# Antibody Fv variants against an Olsenella DNA-binding helix-turn-helix protein

Target, possibly one domain of the protein (residues unprefixed): MSLQLKRIRKERGLTQRVMAEKLNVDWRTYGAWERGAHSISLAQAYECAEVLGCSIDEIAGHNTKKIYEDPYQAELNRCWNAMGERRKAALLVTARDAVMAERGDAQRNSLGEGVA

Starting Fv (heavy chain H:, light chain L:, each numbered sequentially): VH: QVQLQQPGAELVKPGASVKLSCKASGYTFPYYFMHWVKQRPGRGLEWIGRILFASGNTKYNEKFKSKATLTVDKPSSTAYMQLSSLTSEDSAVYYCARQILIGYRELDYWGQGTTVTVSS VL: QAVVTQESALTTSPGETVTLTCRSSTGAVKPYHRANWVQEKPDHLFTGLIGGTSNRSPGVPARFSGSLIGNKAALTITGAQTEDEAIYFCALRDGGLMVFGGGTKLTVL

Modelled complex:
């Protein structure tokens, strides 16, 4: 089983040393958890989730939240979470317009040349 | 249904210790946190610490690290907080409150509180 | 140590929408702070309303909602009722530690 500890920790901007300190465990032990060299208990998973501010499901890799590795998507999400409702609404209009433009480009490419 | 049962009052002398209990019923799954919270008139709520029932692992507010010790007894489904070296500053109502991480059910059930009075 | 700040008191009327806020001294409130809203009614009756910023506890009326607005956590009561007169505490978490705000006394006239 591959745990999502490293990814989530990095998203939070935490080092392994800080994680280990907050968990009150040896940093080498925590590192082994991230590498999959040692199993963690359900109790230890709950402690990790509490430190990271996430759910057990997210640590196990079973959640409905999409995990973005695309740097553009990550930045877009960060900006979105920082906006007020008025600016979010305006951004959605722009995003919908861009989707429609992409459909127009796809149709034009199909008419002008073969599918790549 | 979940219930958290606390004794109503404890009268104690300065310098003594007291052990407060919080008995959980209606929920037998041991993977939840029990939090302990102090309330003094006009001072709002202060988080003391919490314990993961399944493991006994604790975290404390630094202010309370030398004052409070949290433990659990799994067979009786009871969490405990021991307060040591009591002073008048420890006179307060102390609550236990439950947290589970499923669906972010956090501090959903509270005990009725134990009033601790420290008197000379 | 973070200081969590709430309005000390707010007044509203039955049927009105009121929003209570919860601010952290260390910066913007994020989803990972898992803002938690708790109601205190007379005789030390505490009830959890909202956890994880926006997740209503079972049995909590739908008029209560939680969100992040600007840099703060917010509890919104849409169509306030006289029984909503209470003290409301928020709590924020970071790194496995928790801090309560000072509480907002809501009066419903």

Every structure and binding outcome here comes from computation, not from experiment.

## H:Q99R

One would expect H:Q99R to bind more tightly than the starting design, and it becomes the reference. In CDR-H3, a hydrogen bond to target E50 becomes a salt bridge, plausibly a better match for this acidic helix. The pose also shifts, and H:N57 gains a hydrogen bond and packing with target E47.

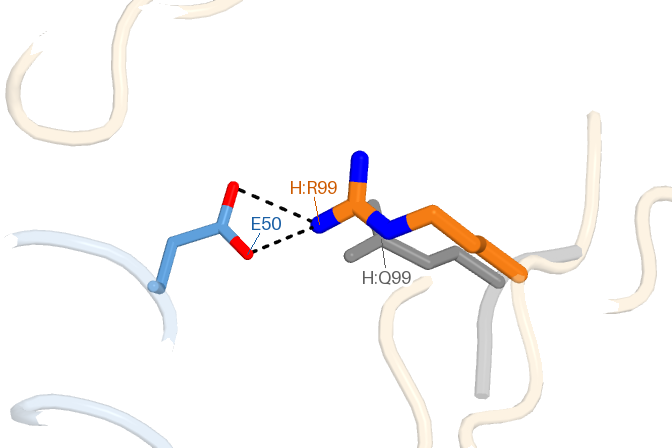
H:Q99R beside target E50, with the old binder laid onto the new pose; old side chain gray, new one orange, target residues blue. Each close-up shows one of several predicted models, with close polar atoms joined by dashes; a bond that most other predictions lack is treated as absent in the text.

## H:L52S/L:Y32V

With H:L52S/L:Y32V, predicted association is strongly disfavored relative to the reference. H:L52 in CDR-H2 rests against target A43, Y46 and E47, while L:Y32 in CDR-L1 covers R12 and G53. The variant cannot be placed reliably. Both mutations remove packing surface, and either could be responsible.

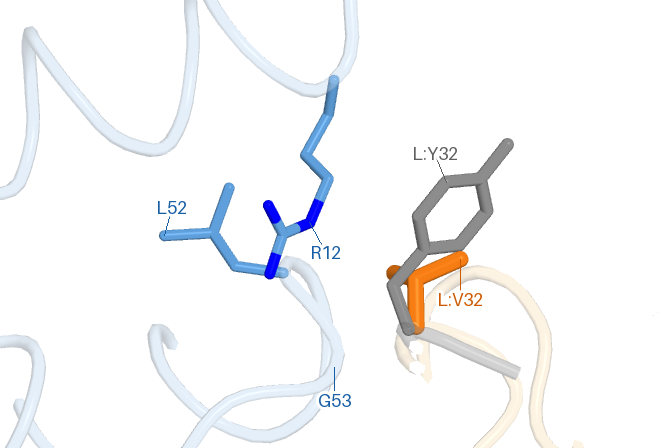
L:Y32V with target R12, L52 and G53.

## H:Y31N/H:S55Y

Carrying H:Y31N/H:S55Y, the Fv is predicted to be a weaker binder than the reference. The CDR-H1 tyrosine spans target L42, A43 and Y46, whereas asparagine only grazes Y46. In CDR-H2, the new tyrosine turns a marginal contact with A43 into packing. However, the pose moves, separating H:F33 from Y46 and H:L52 from E47. The added ring apparently cannot offset these losses.

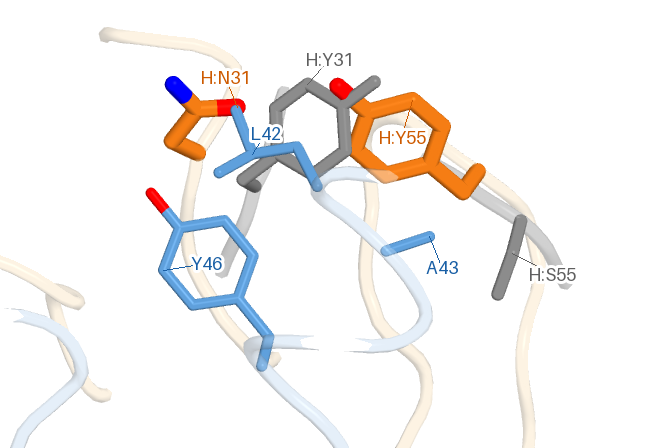
H:Y31N/H:S55Y with target L42, A43 and Y46.

## H:G103P

H:G103P is expected to bind far more weakly than the reference. This CDR-H3 glycine brushes target S55 and D57, but proline makes no lasting contact. H:F33 loses Y46 and H:N57 loses E47, although L:R93 gains a hydrogen bond to the E50 backbone. Proline's restricted backbone may distort the loop and disturb its neighbors.

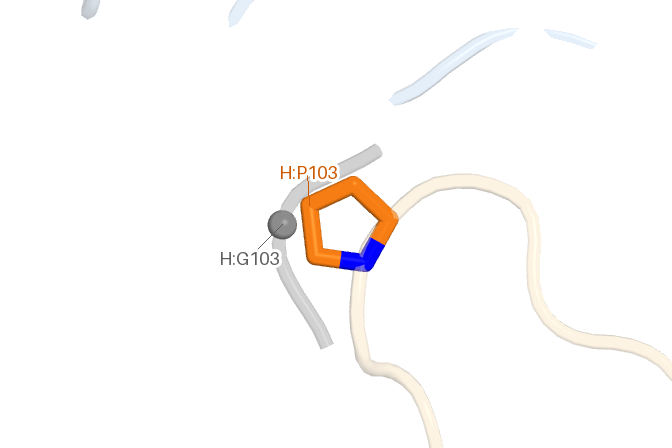
H:G103P, with the old binder laid onto the new pose and no target residue close enough to draw.

## L:R34S

For L:R34S, modelled association is much less favorable than for the reference. The CDR-L1 arginine lies against target G53, which serine scarcely reaches. The pose shifts: H:R50 switches its salt bridge from target E47 to E50, H:N57 loses its packing on E47, and L:Y32 leaves G53 for L14. H:Y104 gains target S55. The long arginine may help keep the two surfaces in register.

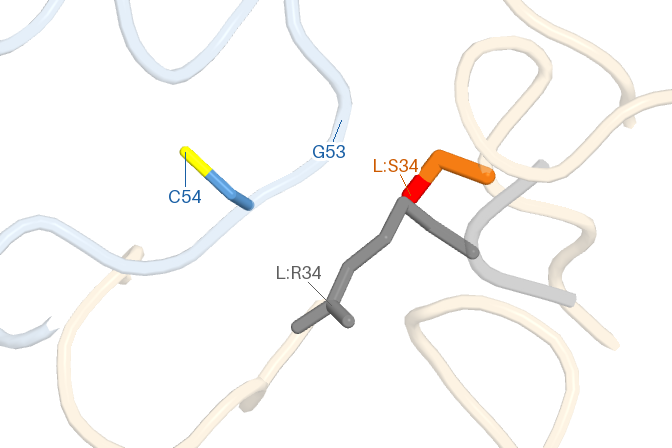
L:R34S with target G53 and C54.

## L:G95P

With L:G95P, the Fv is probably a much weaker binder than the reference, according to the prediction. The CDR-L3 glycine lightly touches target K22, E50 and V51. Proline settles against K22, but H:N57 loses both its interactions with E47. The local gain may come at the price of an unsuitable loop shape.

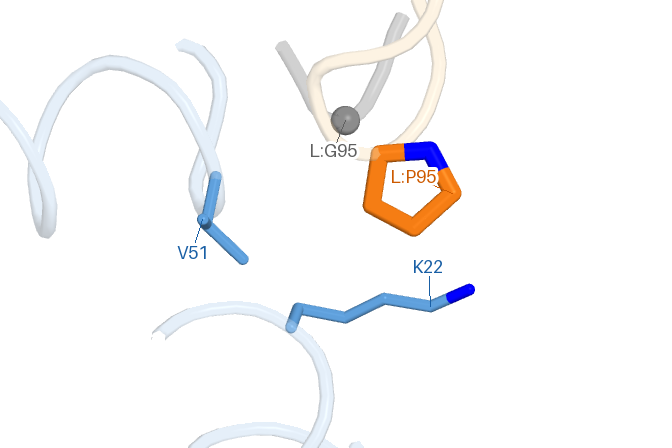
L:G95P with target K22 and V51.

## H:F33S

One would expect H:F33S to bind far less tightly than the reference. The CDR-H1 phenylalanine lies against target Y46 and E50, one helical turn apart. With serine, no dependable pose emerges, suggesting that a small polar group cannot replace that broad surface.

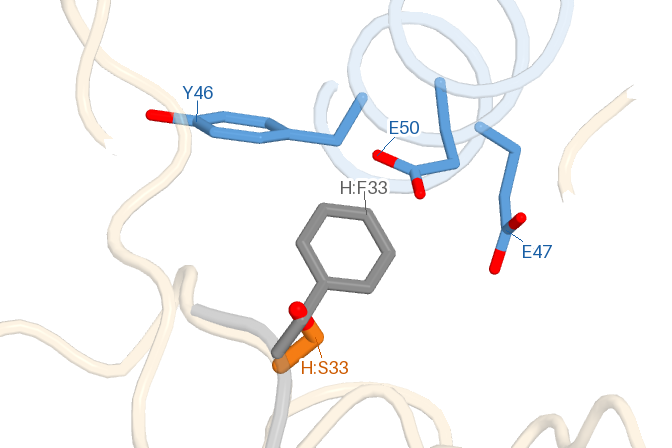
H:F33S laid onto the earlier design's pose, with target Y46, E47 and E50.

## H:F33I

Predicted association for H:F33I is heavily disfavored against the reference. Isoleucine keeps the position hydrophobic, yet the placement on the target is again uncertain. Together with the serine result, this suggests that packing against target Y46 and E50 depends on the ring's size or flat shape.

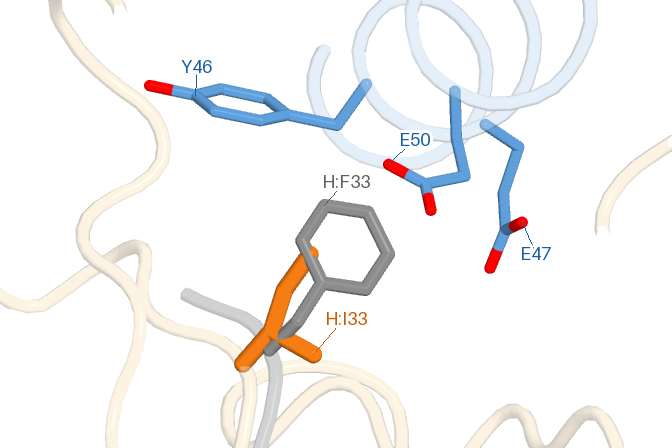
H:F33I laid onto the earlier design's pose, with target Y46, E47 and E50.

## H:L101I/L:G95L

Carrying H:L101I/L:G95L, the Fv is predicted to be a stronger binder, and it becomes the reference. In CDR-H3, isoleucine keeps leucine's contact with target Y46. In CDR-L3, leucine replaces glycine's glancing contacts with packing against target L14 and K22, whose aliphatic stem suits a nonpolar partner. Unlike proline, it does so without costing H:N57 its contacts. This packing is a plausible source of the gain, but neither mutation is tested alone.

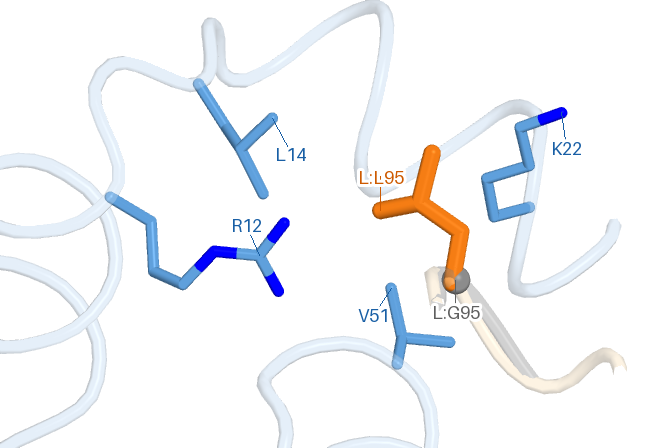
L:G95L with target R12, L14, K22 and V51.

## H:G103Y/L:R34S

H:G103Y/L:R34S is expected to bind more weakly than the reference. Despite its size, tyrosine finds no stable partner where glycine skims target S55 and D57. Serine again reduces the packing on G53 to a light touch. The penalty is smaller than for L:R34S alone, but the reference has changed, so this does not establish that tyrosine helps.

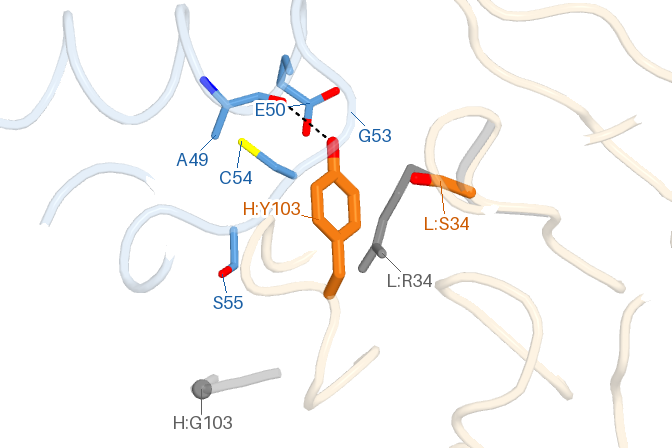
H:G103Y/L:R34S with target A49, E50, G53, C54 and S55, the old binder laid onto the new pose.

## H:Y31H

For H:Y31H, computed association falls far below that of the reference. Histidine retains tyrosine's contacts with target L42 and Y46 but loses A43. H:L52 picks up Y46, while H:N57 releases E47. Like asparagine, histidine may be too small and polar to cover this hydrophobic patch.

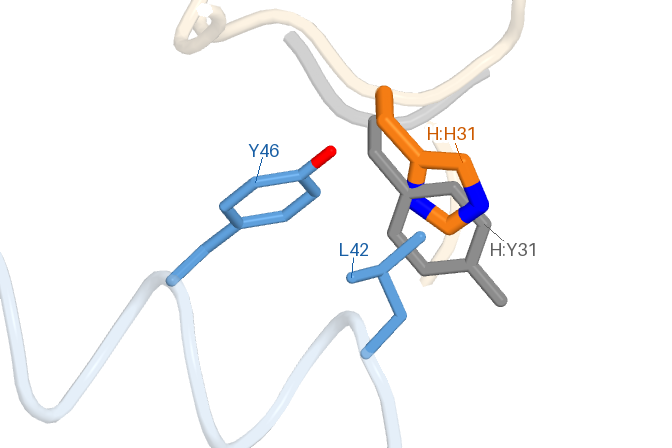
H:Y31H with target L42 and Y46, the old binder laid onto the new pose.

## L:S57A

With L:S57A, the Fv is predicted to bind about as well as the reference, which stays in place. Neither serine nor alanine at this CDR-L2 position engages the target steadily, so removing the hydroxyl probably matters little.

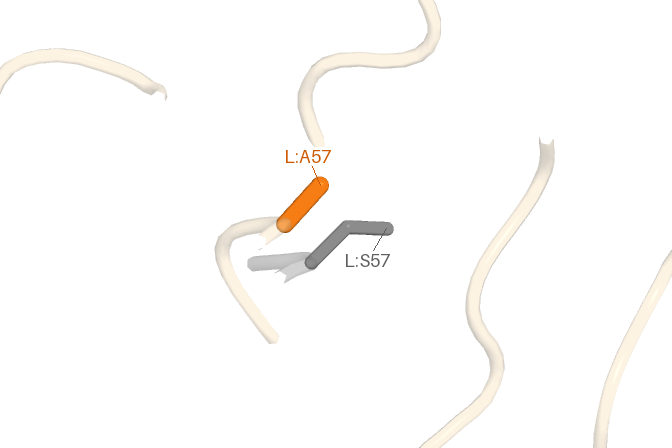
L:S57A, with no target residue close enough to draw.

## L:D94M

One would expect L:D94M to bind much more weakly than the reference. The CDR-L3 aspartate forms a salt bridge with target R12, whereas neutral methionine has no consistent partner. L:R93 gains packing on E50, but H:N57 again loses E47. The charge pair likely anchors this edge of the interface.

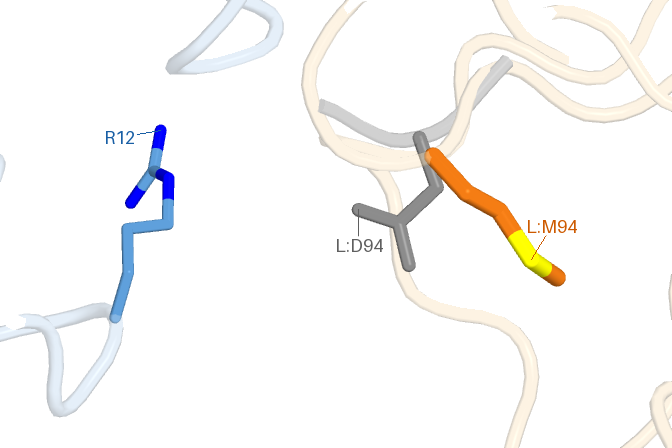
L:D94M with target R12.

## H:L52I/L:G96R

With H:L52I/L:G96R, predicted association is strongly disfavored relative to the reference. H:L52 contacts target A43 and E47, and L:G96 in CDR-L3 sits lightly against E50 and V51. The variant has no trustworthy pose, despite the extra positive charge. Arginine may crowd the glycine's space, or isoleucine's branching may fit poorly; the pair cannot separate these explanations.

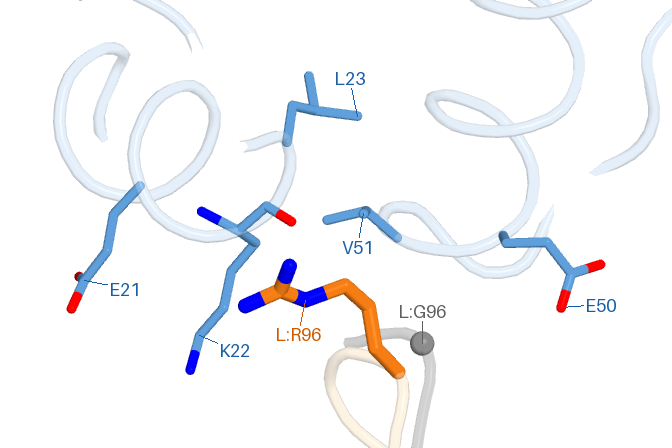
L:G96R laid onto the earlier design's pose, with target E21, K22, L23, E50 and V51.

## H:R99Q

Carrying the reversion H:R99Q, the Fv is predicted to be a weaker binder than the reference. The salt bridge to target E50 returns to a hydrogen bond. L:R34 gains a salt bridge to E50 and a hydrogen bond to the A49 backbone, evidently without fully compensating. Arginine at H:99 is thus favored in two backgrounds.

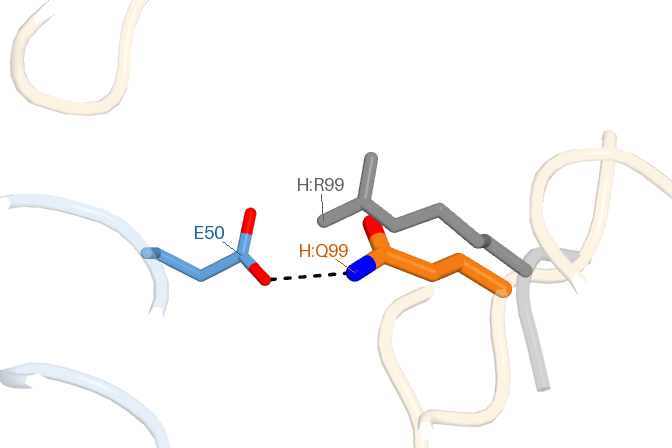
H:R99Q with target E50.

## H:D108F

H:D108F is expected to bind more tightly and becomes the reference. Neither residue at this CDR-H3 position holds a contact with the target, so the contacts do not explain the gain. Removing negative charge opposite an acidic target, or changing the support for the loop, are untested possibilities.

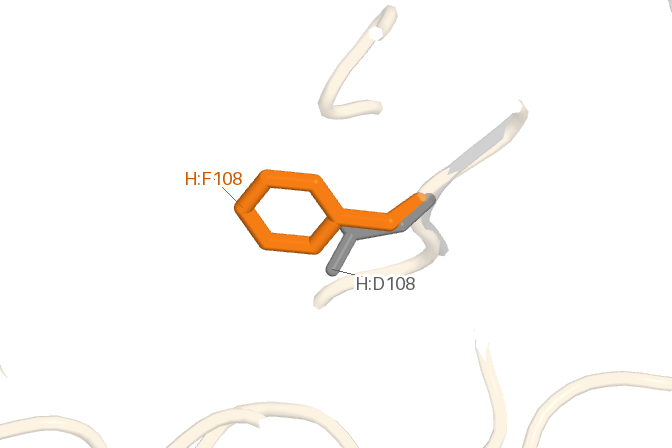
H:D108F, with the old binder laid onto the new pose and no target residue close enough to draw.

## H:F29L/H:L52A

For H:F29L/H:L52A, modelled association is less favorable than for the reference. In CDR-H1, leucine loses phenylalanine's faint contacts with target L42 and Y46. Alanine trades H:L52's packing on A43 and E47 for a slight touch of E47. H:F33 also loses Y46, and H:N57 its hydrogen bond to E47. Either smaller side chain could be loosening the fit along this helix.

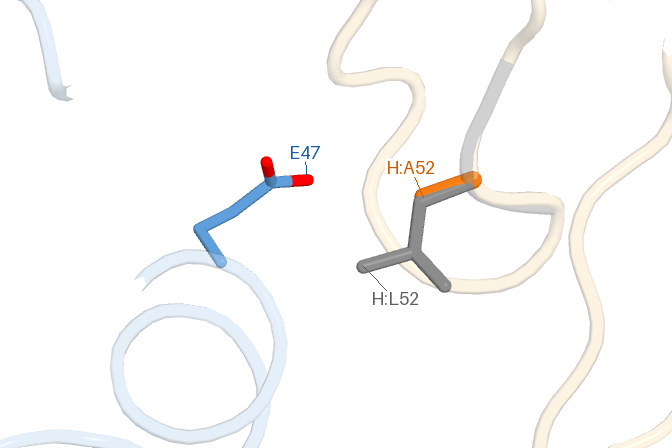
H:L52A with target E47, the old binder laid onto the new pose.

## The resulting design and what the target favors

The best design carries H:Q99R/H:L101I/H:D108F/L:G95L. Its interface is modelled with confidence, and it is predicted to bind far better than the starting Fv.

Final sequence: VH: QVQLQQPGAELVKPGASVKLSCKASGYTFPYYFMHWVKQRPGRGLEWIGRILFASGNTKYNEKFKSKATLTVDKPSSTAYMQLSSLTSEDSAVYYCARRIIIGYRELFYWGQGTTVTVSS VL: QAVVTQESALTTSPGETVTLTCRSSTGAVKPYHRANWVQEKPDHLFTGLIGGTSNRSPGVPARFSGSLIGNKAALTITGAQTEDEAIYFCALRDLGLMVFGGGTKLTVL

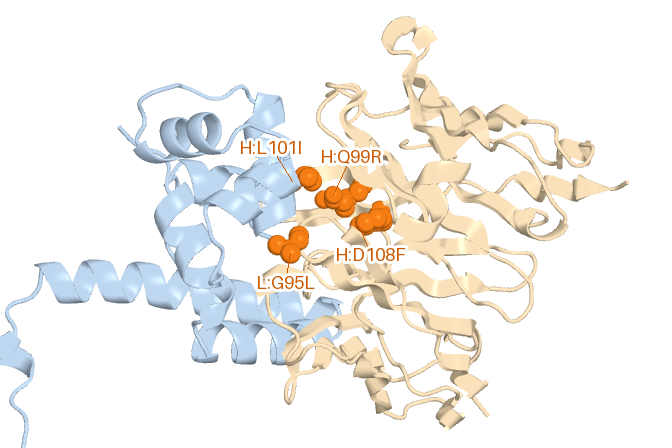
The final complex, with the target pale blue, the binder pale orange and side chains that differ from the start as orange spheres.

The predictions favor broad nonpolar coverage of target L42, A43 and Y46: tyrosine at H:31, phenylalanine at H:33, and aliphatic packing from H:L52 and H:I101. Every variant that replaces H:L52 fares worse, though each also carries a second mutation.

The acidic residues on the same helix favor positive charges and hydrogen-bond donors. Target E47 pairs with H:R50 and H:N57, and loss of the latter contact recurs among the weaker predicted binders. Target E50 forms salt bridges with H:R99 and L:R93, and a backbone hydrogen bond with L:G96. H:E106 places a like charge near E50 and remains untested.

Around this core, the models favor an acid at L:94 for target R12, and the large side chains of L:Y32 and L:R34 against G53. L:L95 covers target L14 and K22, H:K59 binds the K22 backbone, and H:Y104 rests on S55 and E58. Phenylalanine is preferred to aspartate at H:108, without a direct contact.

The predictions argue against shrinking the CDR-H1 aromatics, shortening L:R34, neutralizing H:R99 or L:D94, and introducing proline at H:103 or L:95.